Scientist: The target is glutathione S-transferase from Suillus: MAKLAVVEQSAPSKSPKLTAGELTSKAACDWDNACSTYFMHKDIEPKNQVKIIVFGMLDPRLQTWYLTQLSYPRCWNIPGKVLGSQQGTRGFYEWALDLQNQNTLLYGNPAHLSDIQLCNQLEVNICDKLTTPILRAKLAPDLTLKKWIEEVKHLDDKHLEDLTIHRKFAEDFYKSSKHVQNSHQT

The starting minibinder is: SYSLKDVLEINSKEAIRFLQAFFFYLLQGNDKKVEELLKEAKEKSKKDEDMLVLYEFAKDMFKEFKSN

The two are predicted to dock like this:
């Protein structure tokens, strides 16, 4: 049996929500009445009523569509963006959080990735510089998504530290060679 | 054409009531009710700029939802 959409309102001072599910004539009446009563009770100006209606309908088909329209006016394909997203030049943690945020927009949508699927997307599309460190770390296969991201963030942070140390070493070596040259010149 | 950003600026009570009913019937899959609403909105759009914005938006959104 399909779940029915129902109106939820945690308190009279809170905006009503219409849950996802089968939309009946009763749900339509309840939703209209709850919104009208809320607008009147809180003296909500008409210009602010549209937002409450739009974002109060929790059906994922609308939520996904709204977010596509607002965040990326010409982007209709959040699922494709999640599947195709690559780290590129971004830091790993920044990219991983961005991908997680994009995926949360798909809650209730069949295209929503599970934690395992999201982890696989991150691994496939991570930048080449992190591929070897991840393999060498021999991370446990049963890590949660959160823990896996934290470990890879640590590896990325350490890699950046190693690059900084290497550059500083090269700079110090260059300065030492230059100093030795100058002292021979007397 | 009109985007969701334009719809969020709607200030007409009549257009707001239409928006609520439109989304409801669209999600319900009640194509007959959606078409009735669109016909009514088209007539009202001749005298109401907010209703014009909403009609054009809803028409395009209905086409997209039907094609899926």
């Amino acid at each position: 049996m399909a779940k029915l959409a129902v109106v939820e309102q945690s308190a009279p001072s809170k905006s009503p929500k219409l849950t996802a599910g089968e939309l009946t004539s009763k749900a339509a009446c309840d939703w209209d009445n709850a919104c009208s009563t809320y607008f009147m009770h809180k003296d909500i100006e008409p210009k602010n009523q549209v937002k409450i209606i739009v974002f109060g309908m929790l059906d994922p088909r609308l939520q996904t569509w709204y977010l596509t329209q607002l965040s990326y006016p010409r982007c209709w394909n959040i699922p494709g963006k999640v599947l195709g997203s690559q780290q590129g030049t971004r830091g790993f943690y920044e990219w991983a959080l961005d991908l997680q945020n994009q995926n949360t927009l798909l809650y209730g949508n069949p295209a929503h990735l599970s934690d395992i699927q999201l982890c696989n997307q991150l691994e496939v599309n991570i930048c080449d510089k992190l591929t070897t460190p991840i393999l060498r770390a021999k991370l446990a296969p049963d890590l949660t998504l959160k823990k896996w991201i934290e470990e890879v963030k640590h590896l990325d942070d350490k890699h950046l530290e190693d690059l900084t140390i290497h550059r500083k070493f090269a700079e110090d070596f260059y300065k030492s060679s230059k100093h030795v040259q100058n002292s021979h010149q007397t | 054409s009109y985007s969701l950003k334009d719809v969020l600026e709607i200030n007409s009570k009549e257009a707001i009531r239409f928006l609520q009913a439109f989304f409801f019937y669209l999600l319900q899959g009640n194509d007959k009710k959606v078409e009735e609403l669109l016909k009514e909105a088209k007539e009202k759009s001749k005298k109401d700029e907010d209703m014009l914005v909403l009609y054009e938006f809803a028409k395009d959104m209905f086409k997209e939802f039907k094609s899926n």

Where do they meet?

Colleague: The binder's second helix crosses a hydrophobic patch including target Leu23, Val50, Met57 and Leu62. Its first helix reaches target Val54 and Tyr66, and its fourth covers target Trp65. All structures and binding effects here are computed, not measured.

Scientist: What is your verdict on isoleucine 10 to alanine, phenylalanine 24 to histidine and leucine 27 to serine: help, hindrance or neither?

Colleague: A large predicted hindrance, with no reliable pose. Weakening hydrophobic contacts with target Val50, Leu23 and Leu62 together may be responsible. The starting design remains our template, the best so far.

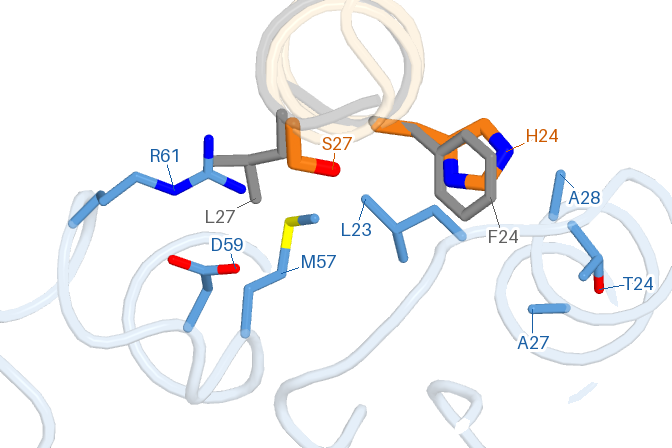
Leucine 27 to serine and phenylalanine 24 to histidine, overlaid on the template pose, with old side chains gray, new ones orange and target residues, including Leu23 and Arg61, blue. Each close-up shows one of several predicted models, with close polar atoms joined by dashes; the description keeps to bonds found in a majority of the models.

Scientist: Would phenylalanine 24 to methionine raise or lower binding?

Colleague: Raise it greatly, by prediction. This second-helix residue keeps target Leu23 and Ala28, leaves Ala27 and reaches Leu18 and Trp31, perhaps because a flexible chain fits better than a ring. Binder Arg17 gains a salt bridge to target Asp32, and binder Gln20 a hydrogen bond to target Trp31. This becomes the template.

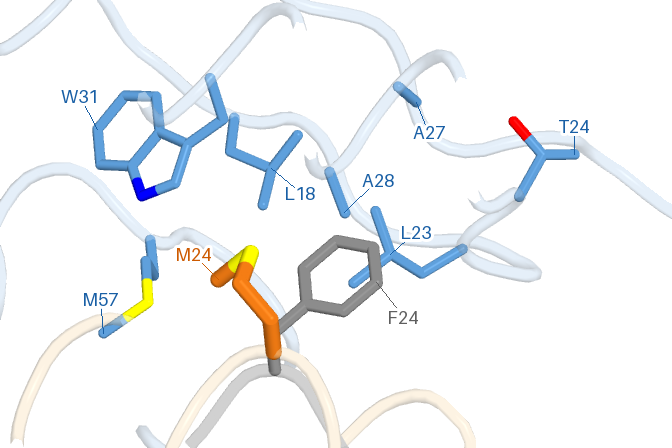
Phenylalanine 24 to methionine, beside target Leu18, Leu23 and Trp31.

Scientist: How do you rate methionine 24 to tyrosine with glutamate 64 to phenylalanine?

Colleague: Strongly negative for predicted affinity. Tyrosine hydrogen-bonds to target Ser25 but loses Leu18 and Trp31, and the new polar links from binder Arg17 and Gln20 disappear. Phenylalanine's packing against target Thr64, Trp65 and Thr68 apparently cannot compensate.

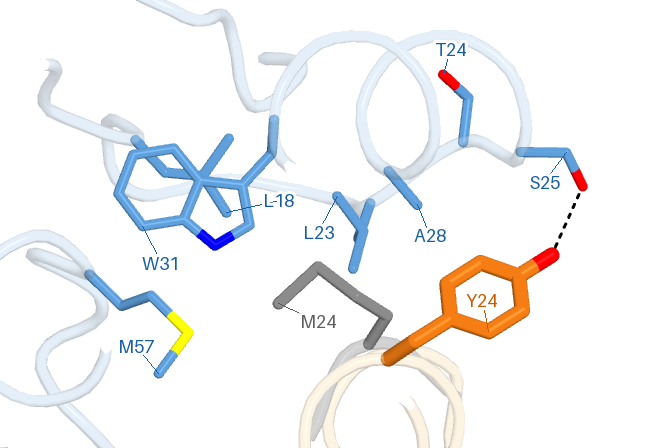
Methionine 24 to tyrosine, near target Ser25 and Trp31.

Scientist: Do leucine 4 to glutamine and isoleucine 10 to phenylalanine help or hinder?

Colleague: They hinder badly in the model. First-helix position 4 lets go of target Tyr66, loop position 10 leaves target Val50, and the binder shifts. Either substitution could be responsible.

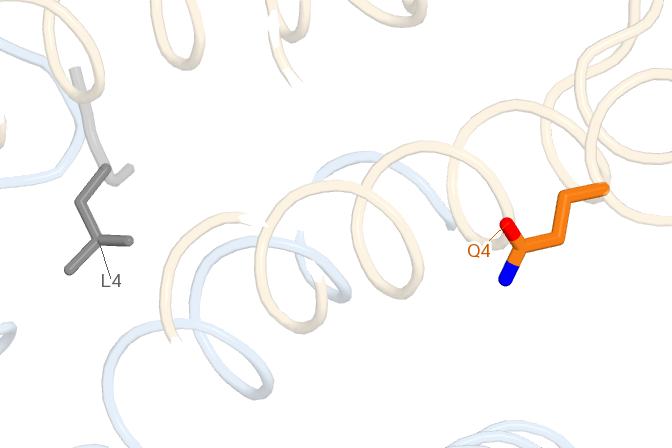
Leucine 4 to glutamine, with the template overlaid on the candidate's pose.

Scientist: Would phenylalanine 23 to glycine raise or lower binding?

Colleague: Lower it sharply, the prediction says. The ring rests against target Val54, Met57 and Leu62, whereas glycine only grazes the last two. It probably leaves a cavity and may loosen the second helix.

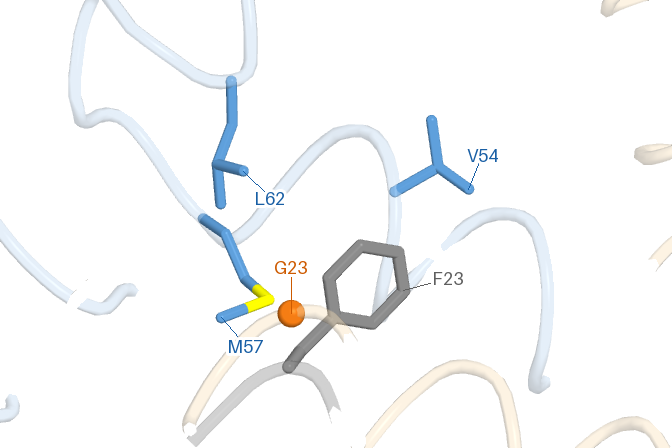
Phenylalanine 23 to glycine, facing target Val54, Met57 and Leu62.

Scientist: Rate leucine 8 to valine with leucine 27 to glutamine.

Colleague: Strongly negative, as computed, and its placement is uncertain. In the template, binder Leu8 meets target Lys51, Val54 and Phe55, while binder Leu27 meets target Leu23, Asp59 and Leu62. Valine may be too short, or glutamine too polar.

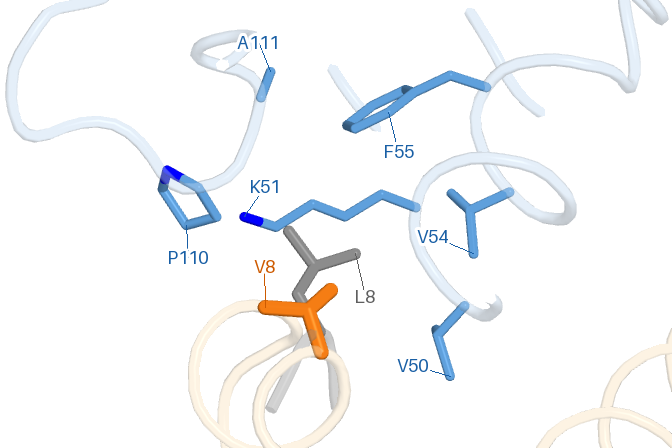
Leucine 8 to valine, overlaid on the template pose near target Val54 and Phe55.

Scientist: Your verdict on methionine 24 to serine with leucine 27 to lysine?

Colleague: A major predicted hindrance, without a dependable pose. Both original side chains cover target Leu23, a nonpolar surface that probably suits neither a small hydroxyl group nor a charge.

Scientist: And how does the template compare with a candidate carrying only glutamine 20 to isoleucine?

Colleague: That substitution is expected to lower binding. Isoleucine still touches target Asp32 and Ile53 but cannot hydrogen-bond to Trp31, which plausibly explains the cost.

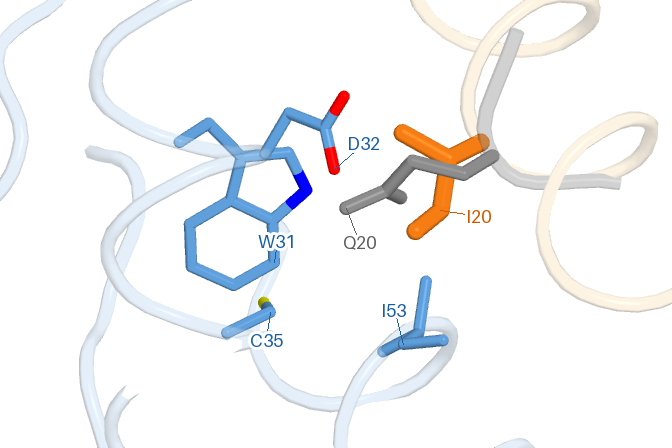
Glutamine 20 to isoleucine, beside target Trp31, Asp32 and Ile53.

Scientist: How do you rate methionine 61 to arginine with phenylalanine 65 to asparagine?

Colleague: Strongly negative in the prediction. On the fourth helix, arginine keeps contact with target Trp65, but asparagine only brushes it and loses target Arg61 and Leu62. Losing the ring may matter most, though no candidate isolates it.

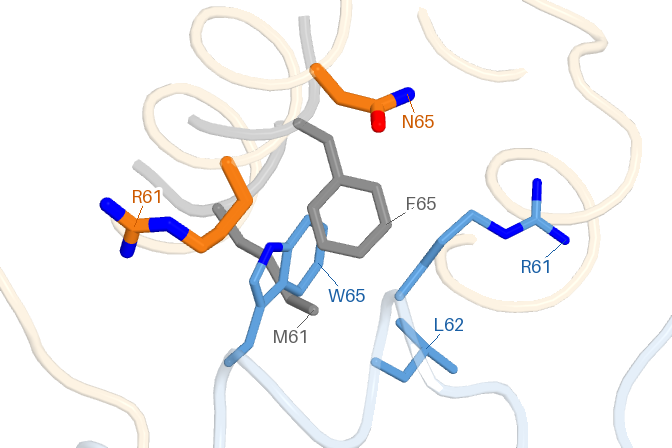
Methionine 61 to arginine and phenylalanine 65 to asparagine, near target Leu62 and Trp65.

Scientist: Taking methionine 24 to serine with leucine 27 to lysine in its turn, what else does it put at risk?

Colleague: Its large predicted loss may also reflect serine being too short to reach target Leu18 and Trp31 as methionine does. The two substitutions cannot be separated.

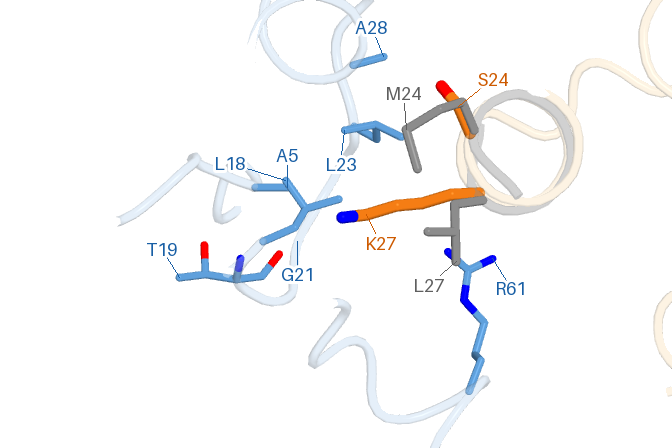
Methionine 24 to serine and leucine 27 to lysine, overlaid on the template pose near target Leu18 and Leu23.

Scientist: Do leucine 8 to glutamate and leucine 19 to tyrosine help or hinder?

Colleague: A large hindrance is predicted, with no trustworthy pose. Glutamate would bring charge beside target Val54 and Phe55, and tyrosine might crowd target Val50, which binder Leu19 contacts.

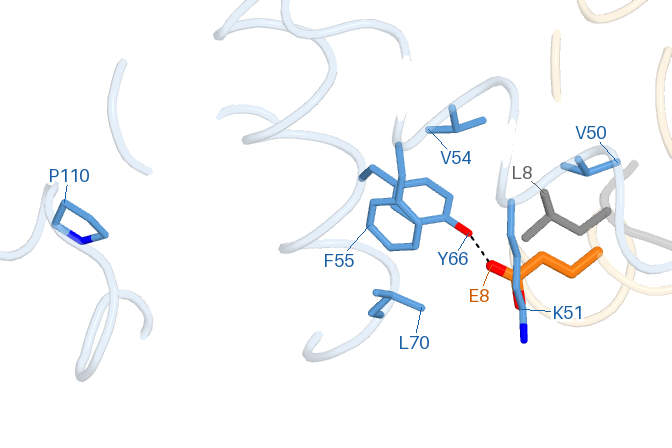
Leucine 8 to glutamate, near target Lys51, Val54 and Phe55.

Scientist: Would isoleucine 10 to methionine, phenylalanine 23 to glutamine and phenylalanine 57 to isoleucine raise or lower binding?

Colleague: Lower it greatly in the model, leaving the pose unresolved. Glutamine may suit target Val54, Met57 and Leu62 poorly, and position 57 gives up the ring that meets target Trp65.

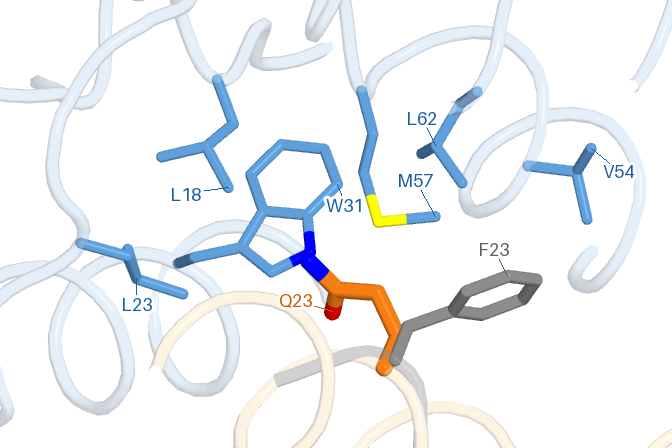
Phenylalanine 23 to glutamine, overlaid on the template pose near target Met57 and Leu62.

Scientist: Rate leucine 27 to alanine alone.

Colleague: Strongly negative for computed affinity. Alanine retains only target Asp59, losing Leu23, Leu62 and the backbone hydrogen bond to Arg61. Binder Leu8 and Ile10 lose contacts too, suggesting that leucine's reach helps seat the whole binder.

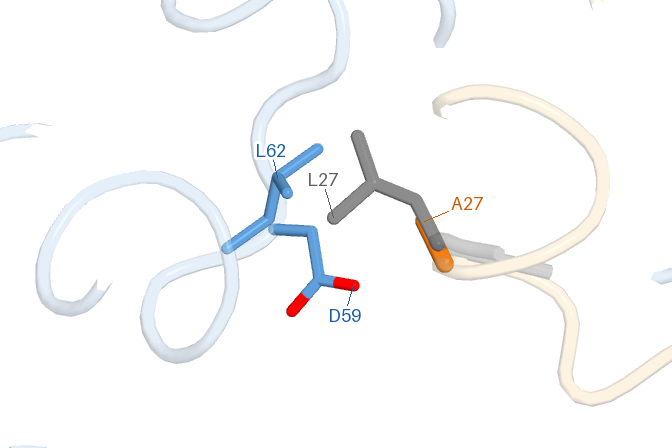
Leucine 27 to alanine near target Asp59 and Leu62, with the template overlaid on the candidate's pose.

Scientist: Your verdict on isoleucine 16 to arginine, leucine 19 to asparagine and glutamate 64 to aspartate?

Colleague: A severe predicted hindrance, with no settled placement. Binder Ile16 and Leu19 both cover target Val50, where polar replacements probably fit poorly. Binder Glu64 hardly meets the target in this template.

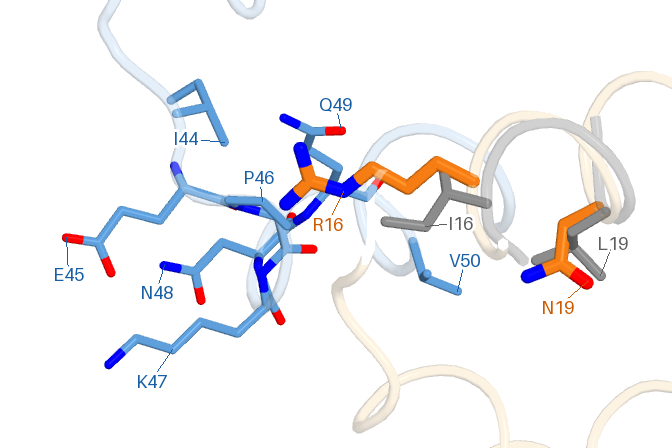
Isoleucine 16 to arginine and leucine 19 to asparagine, overlaid on the template pose near target Pro46 and Val50.

Scientist: Would isoleucine 10 to methionine, phenylalanine 23 to leucine and glutamate 64 to aspartate raise or lower binding?

Colleague: Raise it, by prediction. Methionine keeps target Val50, leucine keeps Met57 while losing Val54 and Leu62, and aspartate hydrogen-bonds to target Trp65. Binder Gln20 loses its hydrogen bond, so the contacts only partly explain the gain. All three substitutions enter the template, sharing the credit.

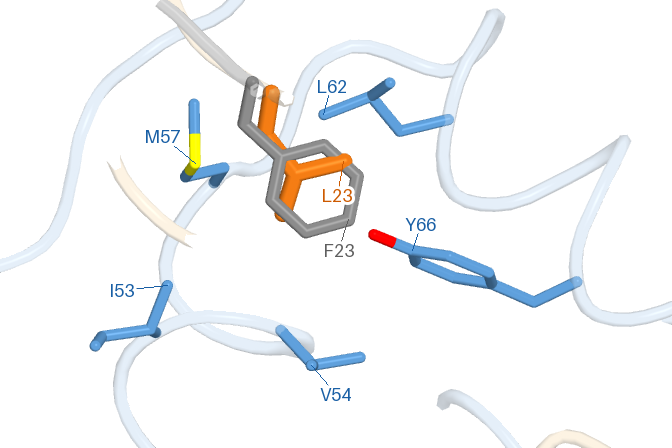
Phenylalanine 23 to leucine, facing target Val54, Met57 and Leu62.

Scientist: Rate isoleucine 16 to proline with glutamate 49 to lysine.

Colleague: Positive for predicted affinity. Proline keeps target Pro46 and Val50 and adds Gln49; its rigid ring may be tolerated this early in the second helix. Binder Leu19 regains target Val50, and binder Gln20 its bond to target Trp31. Binder position 49 makes no lasting contact either way, though its charge reversal could contribute. Both are kept.

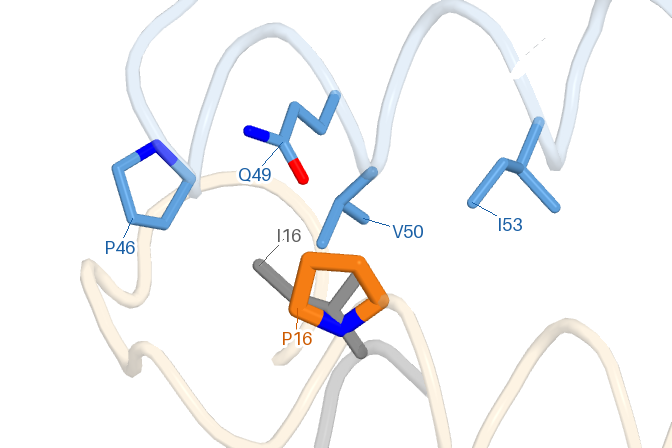
Isoleucine 16 to proline, beside target Pro46, Gln49 and Val50.

Scientist: Which design comes out best?

Colleague: That candidate, confidently posed and predicted to bind far better than the start: SYSLKDVLEMNSKEAPRFLQAFLMYLLQGNDKKVEELLKEAKEKSKKDKDMLVLYEFAKDMFKDFKSN

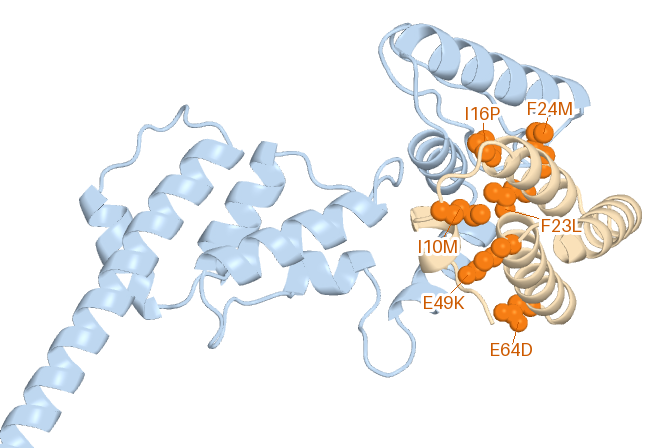
The final complex, with the target pale blue, the binder pale orange and substituted side chains as orange spheres.

Scientist: What does this target want from a binder?

Colleague: The predictions favor a hydrophobic second-helix face: flexible Met24 toward target Trp31, full-length Leu27 against target Leu23 and Leu62, a substantial nonpolar residue at 23, and Pro16 and Leu19 over target Val50. Binder Leu4 and Leu8 extend that face, while binder Phe57, Met61 and Phe65 surround target Trp65. Polar side chains fit where they have partners, as binder Gln20 and Asp64 do with the target's Trp31 and Trp65. The predictions disfavor tiny side chains at binder positions 23 and 27 and, judging from combined substitutions, polar or charged replacements across the hydrophobic face.